Engineer: The target is a phage tail assembly protein from Clostridia, possibly just one domain of it: MAEVLKLSKPLKIFGANEDIELSELPYDFENMTAKDKINVGKKMKAAGIPTIMEEMDSDYHFYLFAEAVCVADRSISTDDVLRISAKDAQKASNLARSFFFFSLGELSQMMQ
The starting binder is a nanobody: EVQLVESGGGLVQAGGSLRLSCVASGIIDDNDFMAWYRQPPGNERDWVATILKGKTEYADSVKGRFTVSRDNAKNTLYLQMNSLEPEDTATYYCWDQNDKIWGQGTLVTVSS

This is the structural model for those sequences.
């Protein structure tokens, strides 16, 4: 079941016919496939962003979140998600980090 | 800027219960990574419990006795502490990872 990230600032998505505003982003880590994770790597490479240590790379964590948004709603692109506020991006990175790489206990001892 | 204020500490007999509250000055929601820590007298600050979304995790020493929860409508994080032991004596602190802020702490003393 898709979760939502409530945005502190609405996200405007520019469409061919009309623009829409989102106050939240759907995301779905549970239904991400290996192909989706490969897409993250491709998108980061295309953006010129190297990934060195995935577990510790917050750019990678954010791109994983952005891909989870695309999985939940194919009408939203990674480039759209890259335009959310920096504060919301921090929350998004934490969501991906806690799902894929570290327990909440590990994060609680590492991230203070 | 967000502030966190803990309350509910006090003196309690071993085997008793207390409920701690942490009120945030700003709006919190399920996407906020929040935790409880404690600092026993003369010791380091230790992790106690964390909540993110509906997921909770606990330090082994409190598992089964303590419950972390939150009420987003009240901007409040709770720690229900049951079956208290003298070793639970500490100043308890609330932490918000997204804003990286601590509360001022509330003292819990468990007497035998």
């Amino acid at each position: 079941m898709a979760e939502v990230l409530k945005l502190s600032k609405p996200l405007k998505i520019f469409g061919a016919n009309e623009d829409i505003e989102l106050s939240e982003l759907p995301y779905d880590f549970e239904n991400m496939t290996a192909k989706d994770k490969i897409n993250v790597g491709k998108k980061m490479k295309a953006a010129g962003i190297p990934t060195i240590m995935e577990e510790m790379d917050s750019d990678y964590h954010f791109y994983l979140f952005a891909e989870a948004v695309c999985v939940a709603d194919r009408s939203i692109s990674t480039d759209d998600v890259l335009r959310i506020s920096a504060k919301d991006a921090q929350k998004a990175s934490n969501l991906a980090r806690s799902f894929f790489f570290f327990s909440l206990g590990e994060l609680s001892q590492m991230m203070q | 800027e967000v502030q966190l204020v803990e309350s509910g500490g006090g003196l309690v007999q071993a085997g008793g219960s207390l409920r701690l509250s942490c009120v945030a000055s700003g709006i919190i929601d399920d996407n906020d990574f929040m935790a409880w820590y404690r600092q026993p007298p003369g010791n380091e600050r230790d992790w106690v419990a964390t909540i993110l979304k509906g997921k909770t995790e606990y330090a082994d020493s409190v598992k089964g006795r303590f419950t972390v929860s939150r009420d987003n409508a009240k901007n409040t994080l709770y720690l229900q502490m049951n079956s208290l032991e003298p070793e639970d004596t500490a100043t308890y602190y609330c932490w918000d990872q997204n804003d990286k802020i601590w509360g001022q702490g509330t003292l819990v003393t468990v007497s035998s």
How does it sit?

Analyst: All structures and outcomes here are computed predictions, untested by experiment. Numbering is sequential along each chain. The binder lies mainly against the target's C-terminal helices. Its Phe33, Trp47, Thr50 and Leu52 cover a patch including target Leu95, Leu104, Leu107 and Ser108, while its Asp32 and Asp99 form salt bridges with target Lys91 and Lys87.

Engineer: How does swapping binder glutamate 57 to aspartate rank against the start?

Analyst: Above it, as predicted. This CDR2 side chain shortens and leaves target Ser103, but still touches Leu104 and hydrogen-bonds to the Gly105 backbone. Binder Lys55 and Gln97 gain hydrogen bonds to target Ser98 and Gln90, perhaps through closer seating. This becomes the current lead.

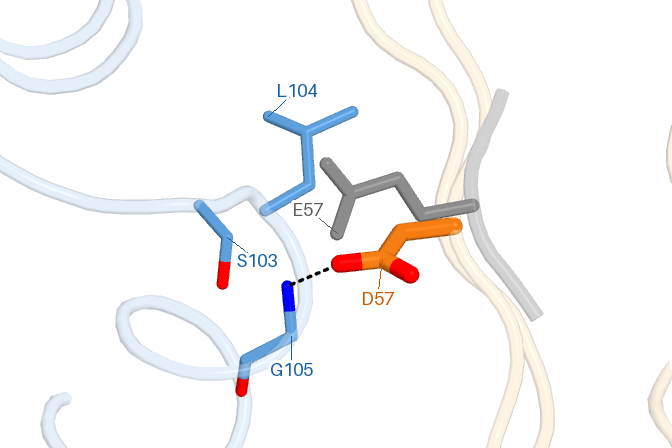
Glutamate 57 to aspartate beside target Ser103, Leu104 and Gly105, with the old side chain gray, the new orange and the target blue. Each close-up shows one of several predicted models, with close polar atoms joined by dashes; the text follows the consensus of the predictions, so the two can differ.

Engineer: What is expected from leucine 52 to phenylalanine, lysine 53 to alanine and lysine 55 to arginine, all in CDR2?

Analyst: Likely improved binding. Phe52 adds target Ser98 to the leucine's contacts, and Arg55 bonds to both the backbone and side chain of Ser98. Ala53 gives up a salt bridge to target Glu3 and a hydrogen bond to Val4. No single swap can take the credit, and all three enter the current lead.

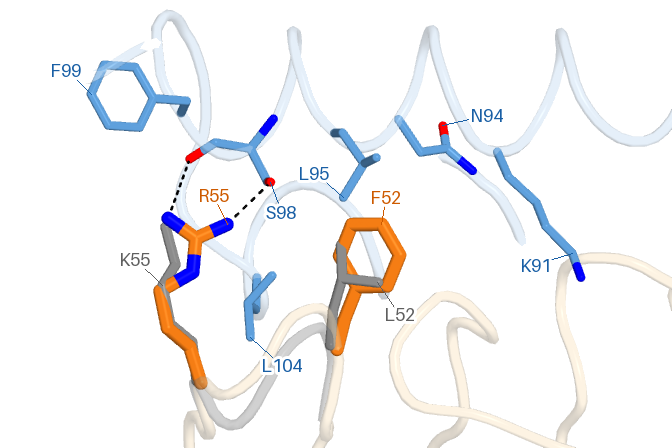
Leucine 52 to phenylalanine and lysine 55 to arginine near target Leu95, Ser98 and Leu104.

Engineer: Is threonine 50 to lysine favourable, together with aspartate 99 to asparagine and lysine 100 to arginine?

Analyst: Strongly unfavourable, with no reliable binding mode predicted. Thr50 in CDR2 fits against target Leu104 and hydrogen-bonds to Ser108, where lysine may be too long. In CDR3, Asn99 lacks the charge to pair with target Lys87, while Lys100 only grazes the target. The blame cannot be divided.

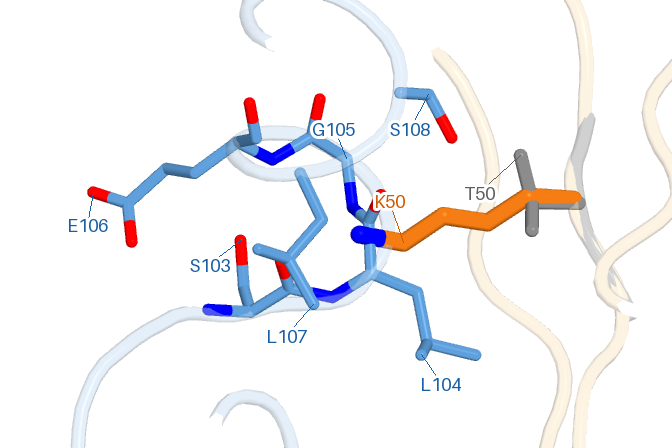
Threonine 50 to lysine, overlaid on the earlier pose near target Leu104 and Ser108.

Engineer: Does a variant with phenylalanine 33 to threonine, arginine 55 to methionine and glutamine 97 to tyrosine bind more tightly?

Analyst: No, it is predicted to be far weaker and cannot be placed with confidence. In the current lead, Phe33 of CDR1 covers target Leu107 and Met111, Arg55 bonds to Ser98, and Gln97 to Gln90 and Asn94. Lost nonpolar surface or lost hydrogen bonds could be responsible.

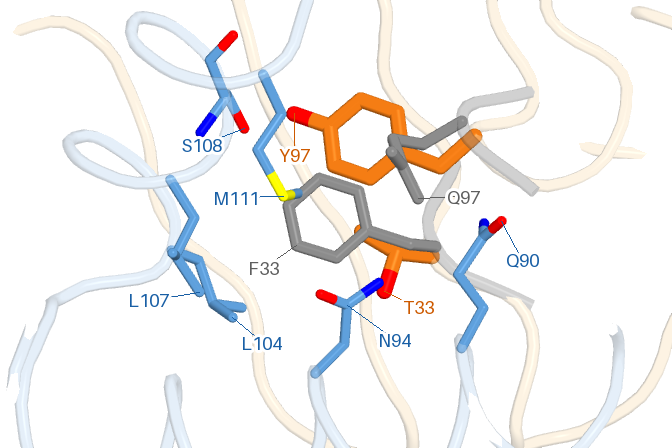
Glutamine 97 to tyrosine and phenylalanine 33 to threonine, overlaid on the earlier pose near target Asn94, Leu107 and Met111.

Engineer: Would phenylalanine 52 to leucine, arginine 55 to lysine and aspartate 57 to tyrosine hurt?

Analyst: Yes, probably badly; no dependable pose emerges. The first two restore starting residues, so suspicion falls on Tyr57, a bulky ring replacing a small partner for the target's Gly105 backbone.

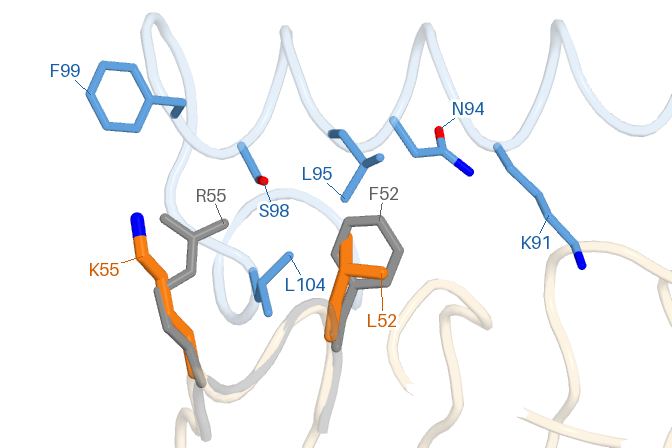
Phenylalanine 52 to leucine and arginine 55 to lysine near target Leu95, Ser98 and Leu104.

Engineer: Where does threonine 50 to glutamine rank?

Analyst: Far below the current lead, with no convincing modelled complex. Glutamine can hydrogen-bond too, so the likely problem is fitting its longer side chain beside target Leu104 and Ser108.

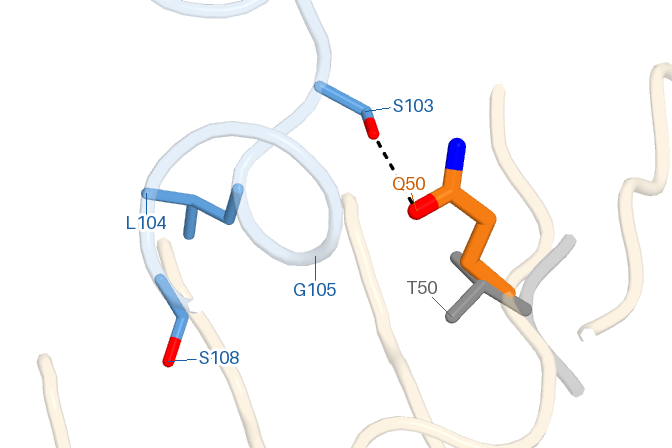
Threonine 50 to glutamine beside target Leu104, Gly105 and Ser108.

Engineer: What should phenylalanine 52 to leucine do alone?

Analyst: Binding is likely comparable. Leucine loses target Asn94 and Ser98 but retains Leu95 and Leu104, suggesting that the hydrophobic contact is what counts. The current lead keeps Phe52.

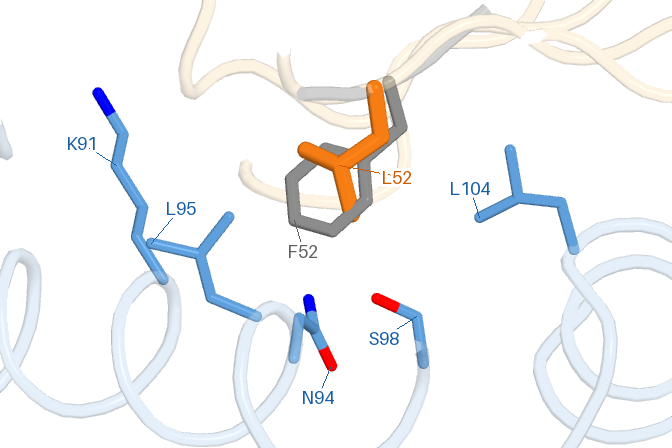
Phenylalanine 52 to leucine near target Asn94, Leu95, Ser98 and Leu104.

Engineer: Is aspartate 32 to glycine favourable or unfavourable?

Analyst: Very unfavourable in the prediction. This CDR1 position loses its salt bridge to target Lys91, and neighbouring Asn31 loses contact with target Leu5 and Lys6. Binder Asp29 and Asp30 pair with Lys91 and Lys6 instead, apparently without compensating. Glycine may also loosen the loop.

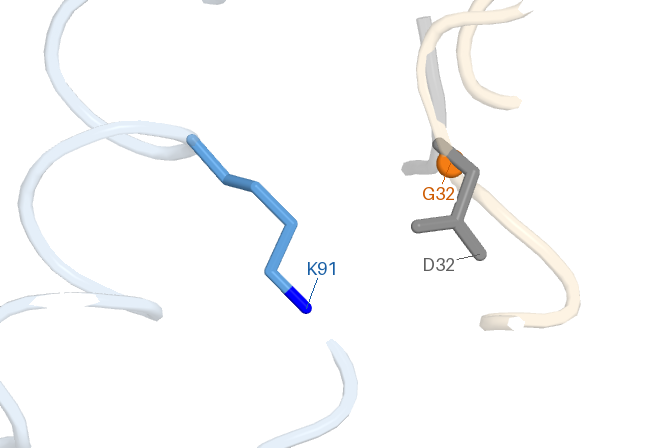
Aspartate 32 to glycine beside target Lys91.

Engineer: Does phenylalanine 33 to arginine tighten binding?

Analyst: No, the expected binding is much weaker, with no settled pose. The ring lies against target Leu107, Ser108 and Met111, a mostly nonpolar pocket that presumably cannot accommodate a charge.

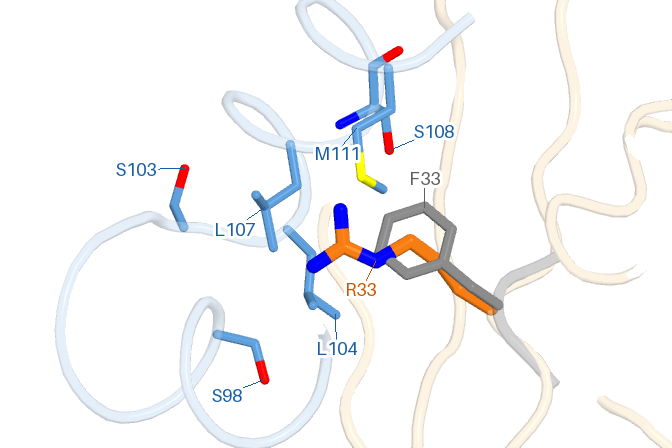
Phenylalanine 33 to arginine, overlaid on the earlier pose near target Leu107, Ser108 and Met111.

Engineer: Is there harm in threonine 50 to asparagine, arginine 55 to leucine and tryptophan 95 to tyrosine?

Analyst: Yes, severe harm is predicted, and the placement becomes uncertain. Asn50 changes the shape facing target Ser108, Leu55 has no side-chain donor for Ser98, and Tyr95 in CDR3 offers a smaller ring to Gln112. Any of these could contribute.

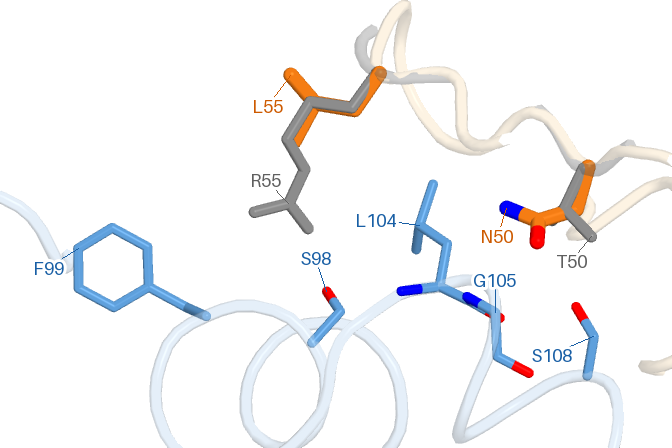
Arginine 55 to leucine and threonine 50 to asparagine, overlaid on the earlier pose near target Ser98, Leu104 and Ser108.

Engineer: How does lysine 100 to asparagine rank?

Analyst: Above the current lead in predicted binding, so it is carried forward. Lysine only brushes target Gln90, and asparagine makes no lasting contact, though binder Trp95 now reaches target Met111. Removing positive charge near a lysine-bearing helix may help, but the contacts do not establish why.

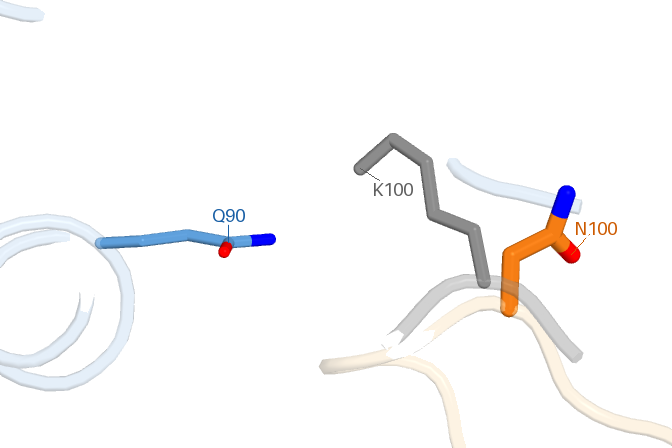
Lysine 100 to asparagine near target Gln90.

Engineer: What is the outlook for phenylalanine 33 to arginine, aspartate 57 to asparagine and asparagine 98 to proline?

Analyst: Binding is likely greatly impaired, with no trustworthy pose. Arg33 is already damaging alone, so this says little about neutralising Asp57 near target Gly105, or stiffening CDR3 where Asn98 meets target Lys91.

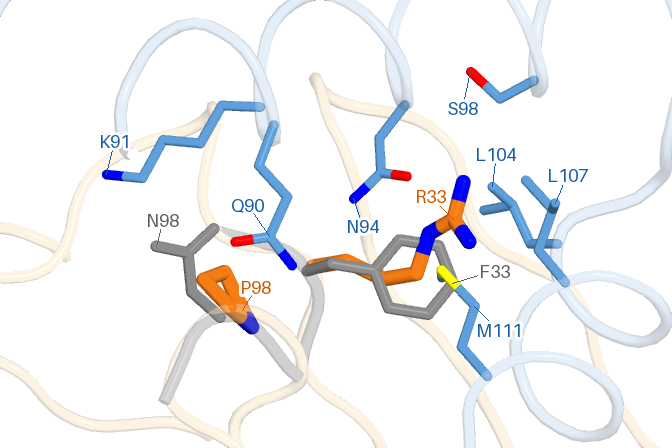
Phenylalanine 33 to arginine and asparagine 98 to proline, overlaid on the earlier pose near target Lys91, Leu107 and Met111.

Engineer: Is threonine 50 to tyrosine favourable?

Analyst: Strongly unfavourable, with no clear docking predicted. Tyrosine retains a hydroxyl, but its ring probably crowds target Leu104 and Ser108. Every replacement here is larger than threonine, consistent with a tight space.

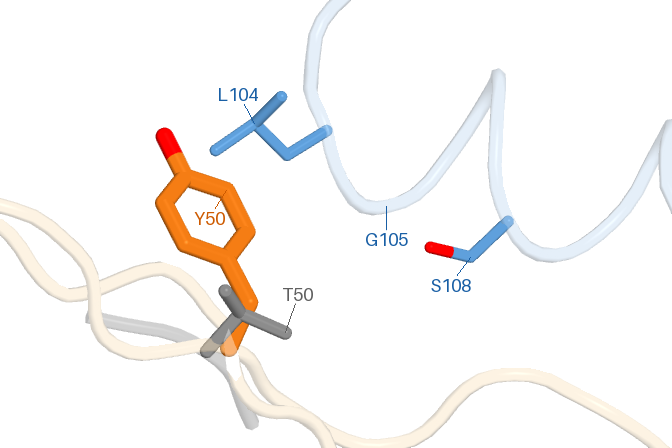
Threonine 50 to tyrosine beside target Leu104, Gly105 and Ser108.

Engineer: Does arginine 55 to lysine bind more tightly?

Analyst: No, about as tightly, by prediction, and Arg55 stays. Lysine keeps the hydrogen bond to the target's Ser98 backbone, so arginine's extra contacts look dispensable. With Leu52 also tolerated, Tyr57 looks more suspect in the earlier combination.

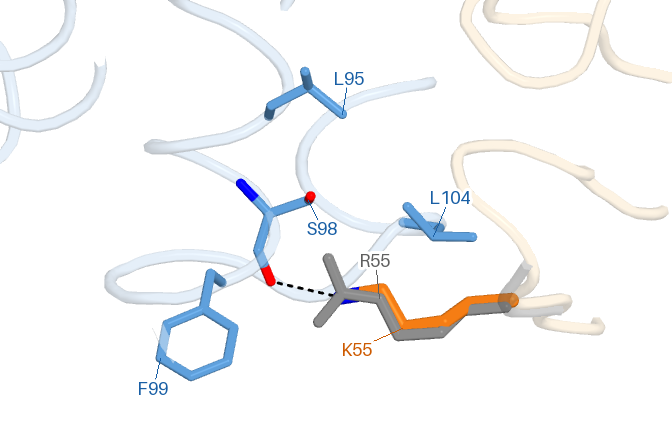
Arginine 55 to lysine near target Ser98 and Phe99.

Engineer: Is phenylalanine 52 to aspartate likely to hurt?

Analyst: Yes, greatly, and the model finds no secure pose. Phenylalanine and leucine both suit target Leu95 and Leu104, whereas a carboxylate there would probably shed water without gaining a partner.

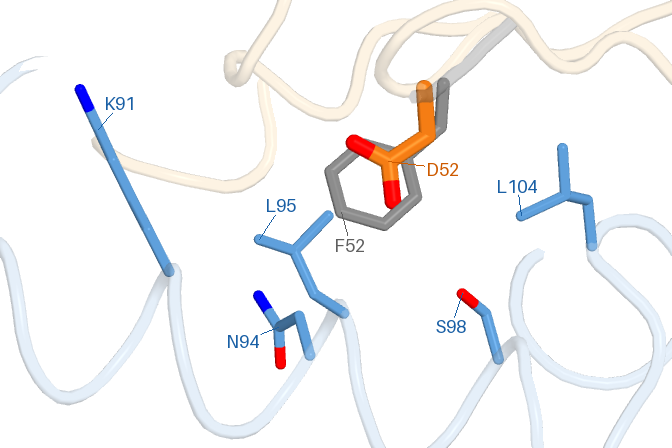
Phenylalanine 52 to aspartate near target Leu95 and Leu104.

Engineer: How do arginine 55 to threonine, aspartate 57 to valine and glutamine 97 to leucine rank together?

Analyst: Far below the current lead, with no credible predicted complex. The original side chains hydrogen-bond to target Ser98, Gly105 and Asn94 respectively. Threonine may be too short, and valine and leucine are nonpolar, but their effects cannot be separated.

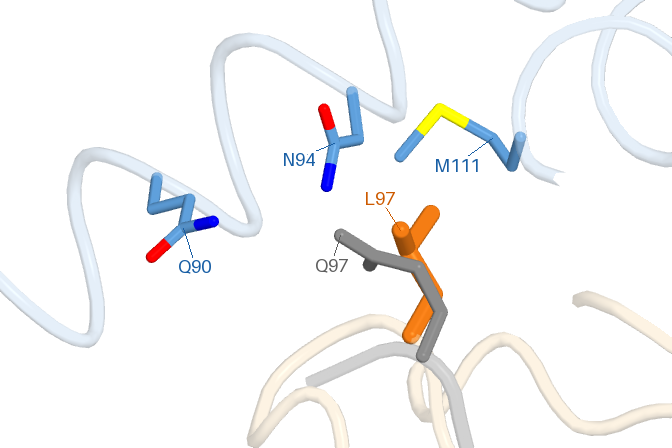
Glutamine 97 to leucine near target Gln90, Asn94 and Met111.

Engineer: What is expected from tryptophan 95 to aspartate?

Analyst: Likely much weaker binding. Tryptophan rests against target Met111 and Gln112, while aspartate holds no stable contact, probably being too short and polar to cover that surface.

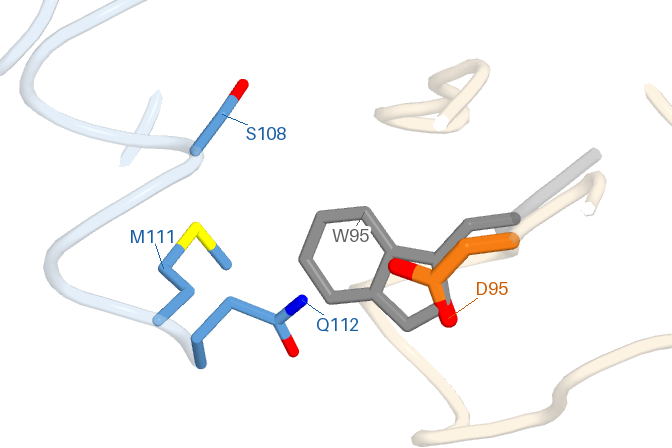
Tryptophan 95 to aspartate near target Ser108, Met111 and Gln112.

Engineer: Which design is best overall?

Analyst: The one carrying Phe52, Ala53, Arg55, Asp57 and Asn100: EVQLVESGGGLVQAGGSLRLSCVASGIIDDNDFMAWYRQPPGNERDWVATIFAGRTDYADSVKGRFTVSRDNAKNTLYLQMNSLEPEDTATYYCWDQNDNIWGQGTLVTVSS
Its predicted binding is far better than the start's, and its interface is modelled confidently.

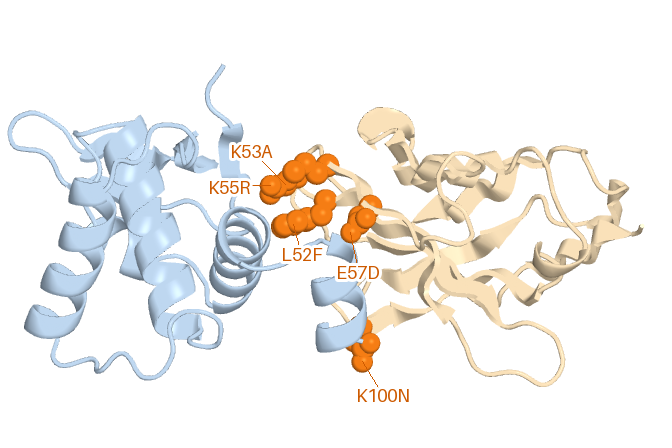
The whole final complex, with the target pale blue, the binder pale orange and the changed side chains as orange spheres.

Engineer: What does this target want from a binder?

Analyst: The predictions favor hydrophobic cover for its helices: binder Phe33 and Trp95 around target Met111, and phenylalanine or leucine at 52 against target Leu95 and Leu104. They favor small Thr50 beside target Ser108, Asp32 facing Lys91, Asp57 at the Gly105 backbone, and arginine or lysine at 55 reaching Ser98. Asparagine is preferred over lysine at 100. Binder Gln97 and Asp99 look useful, though neither is changed alone. Avoid charges at 33, 52 and 95, extra bulk at 50, glycine at 32, and probably a large ring at 57.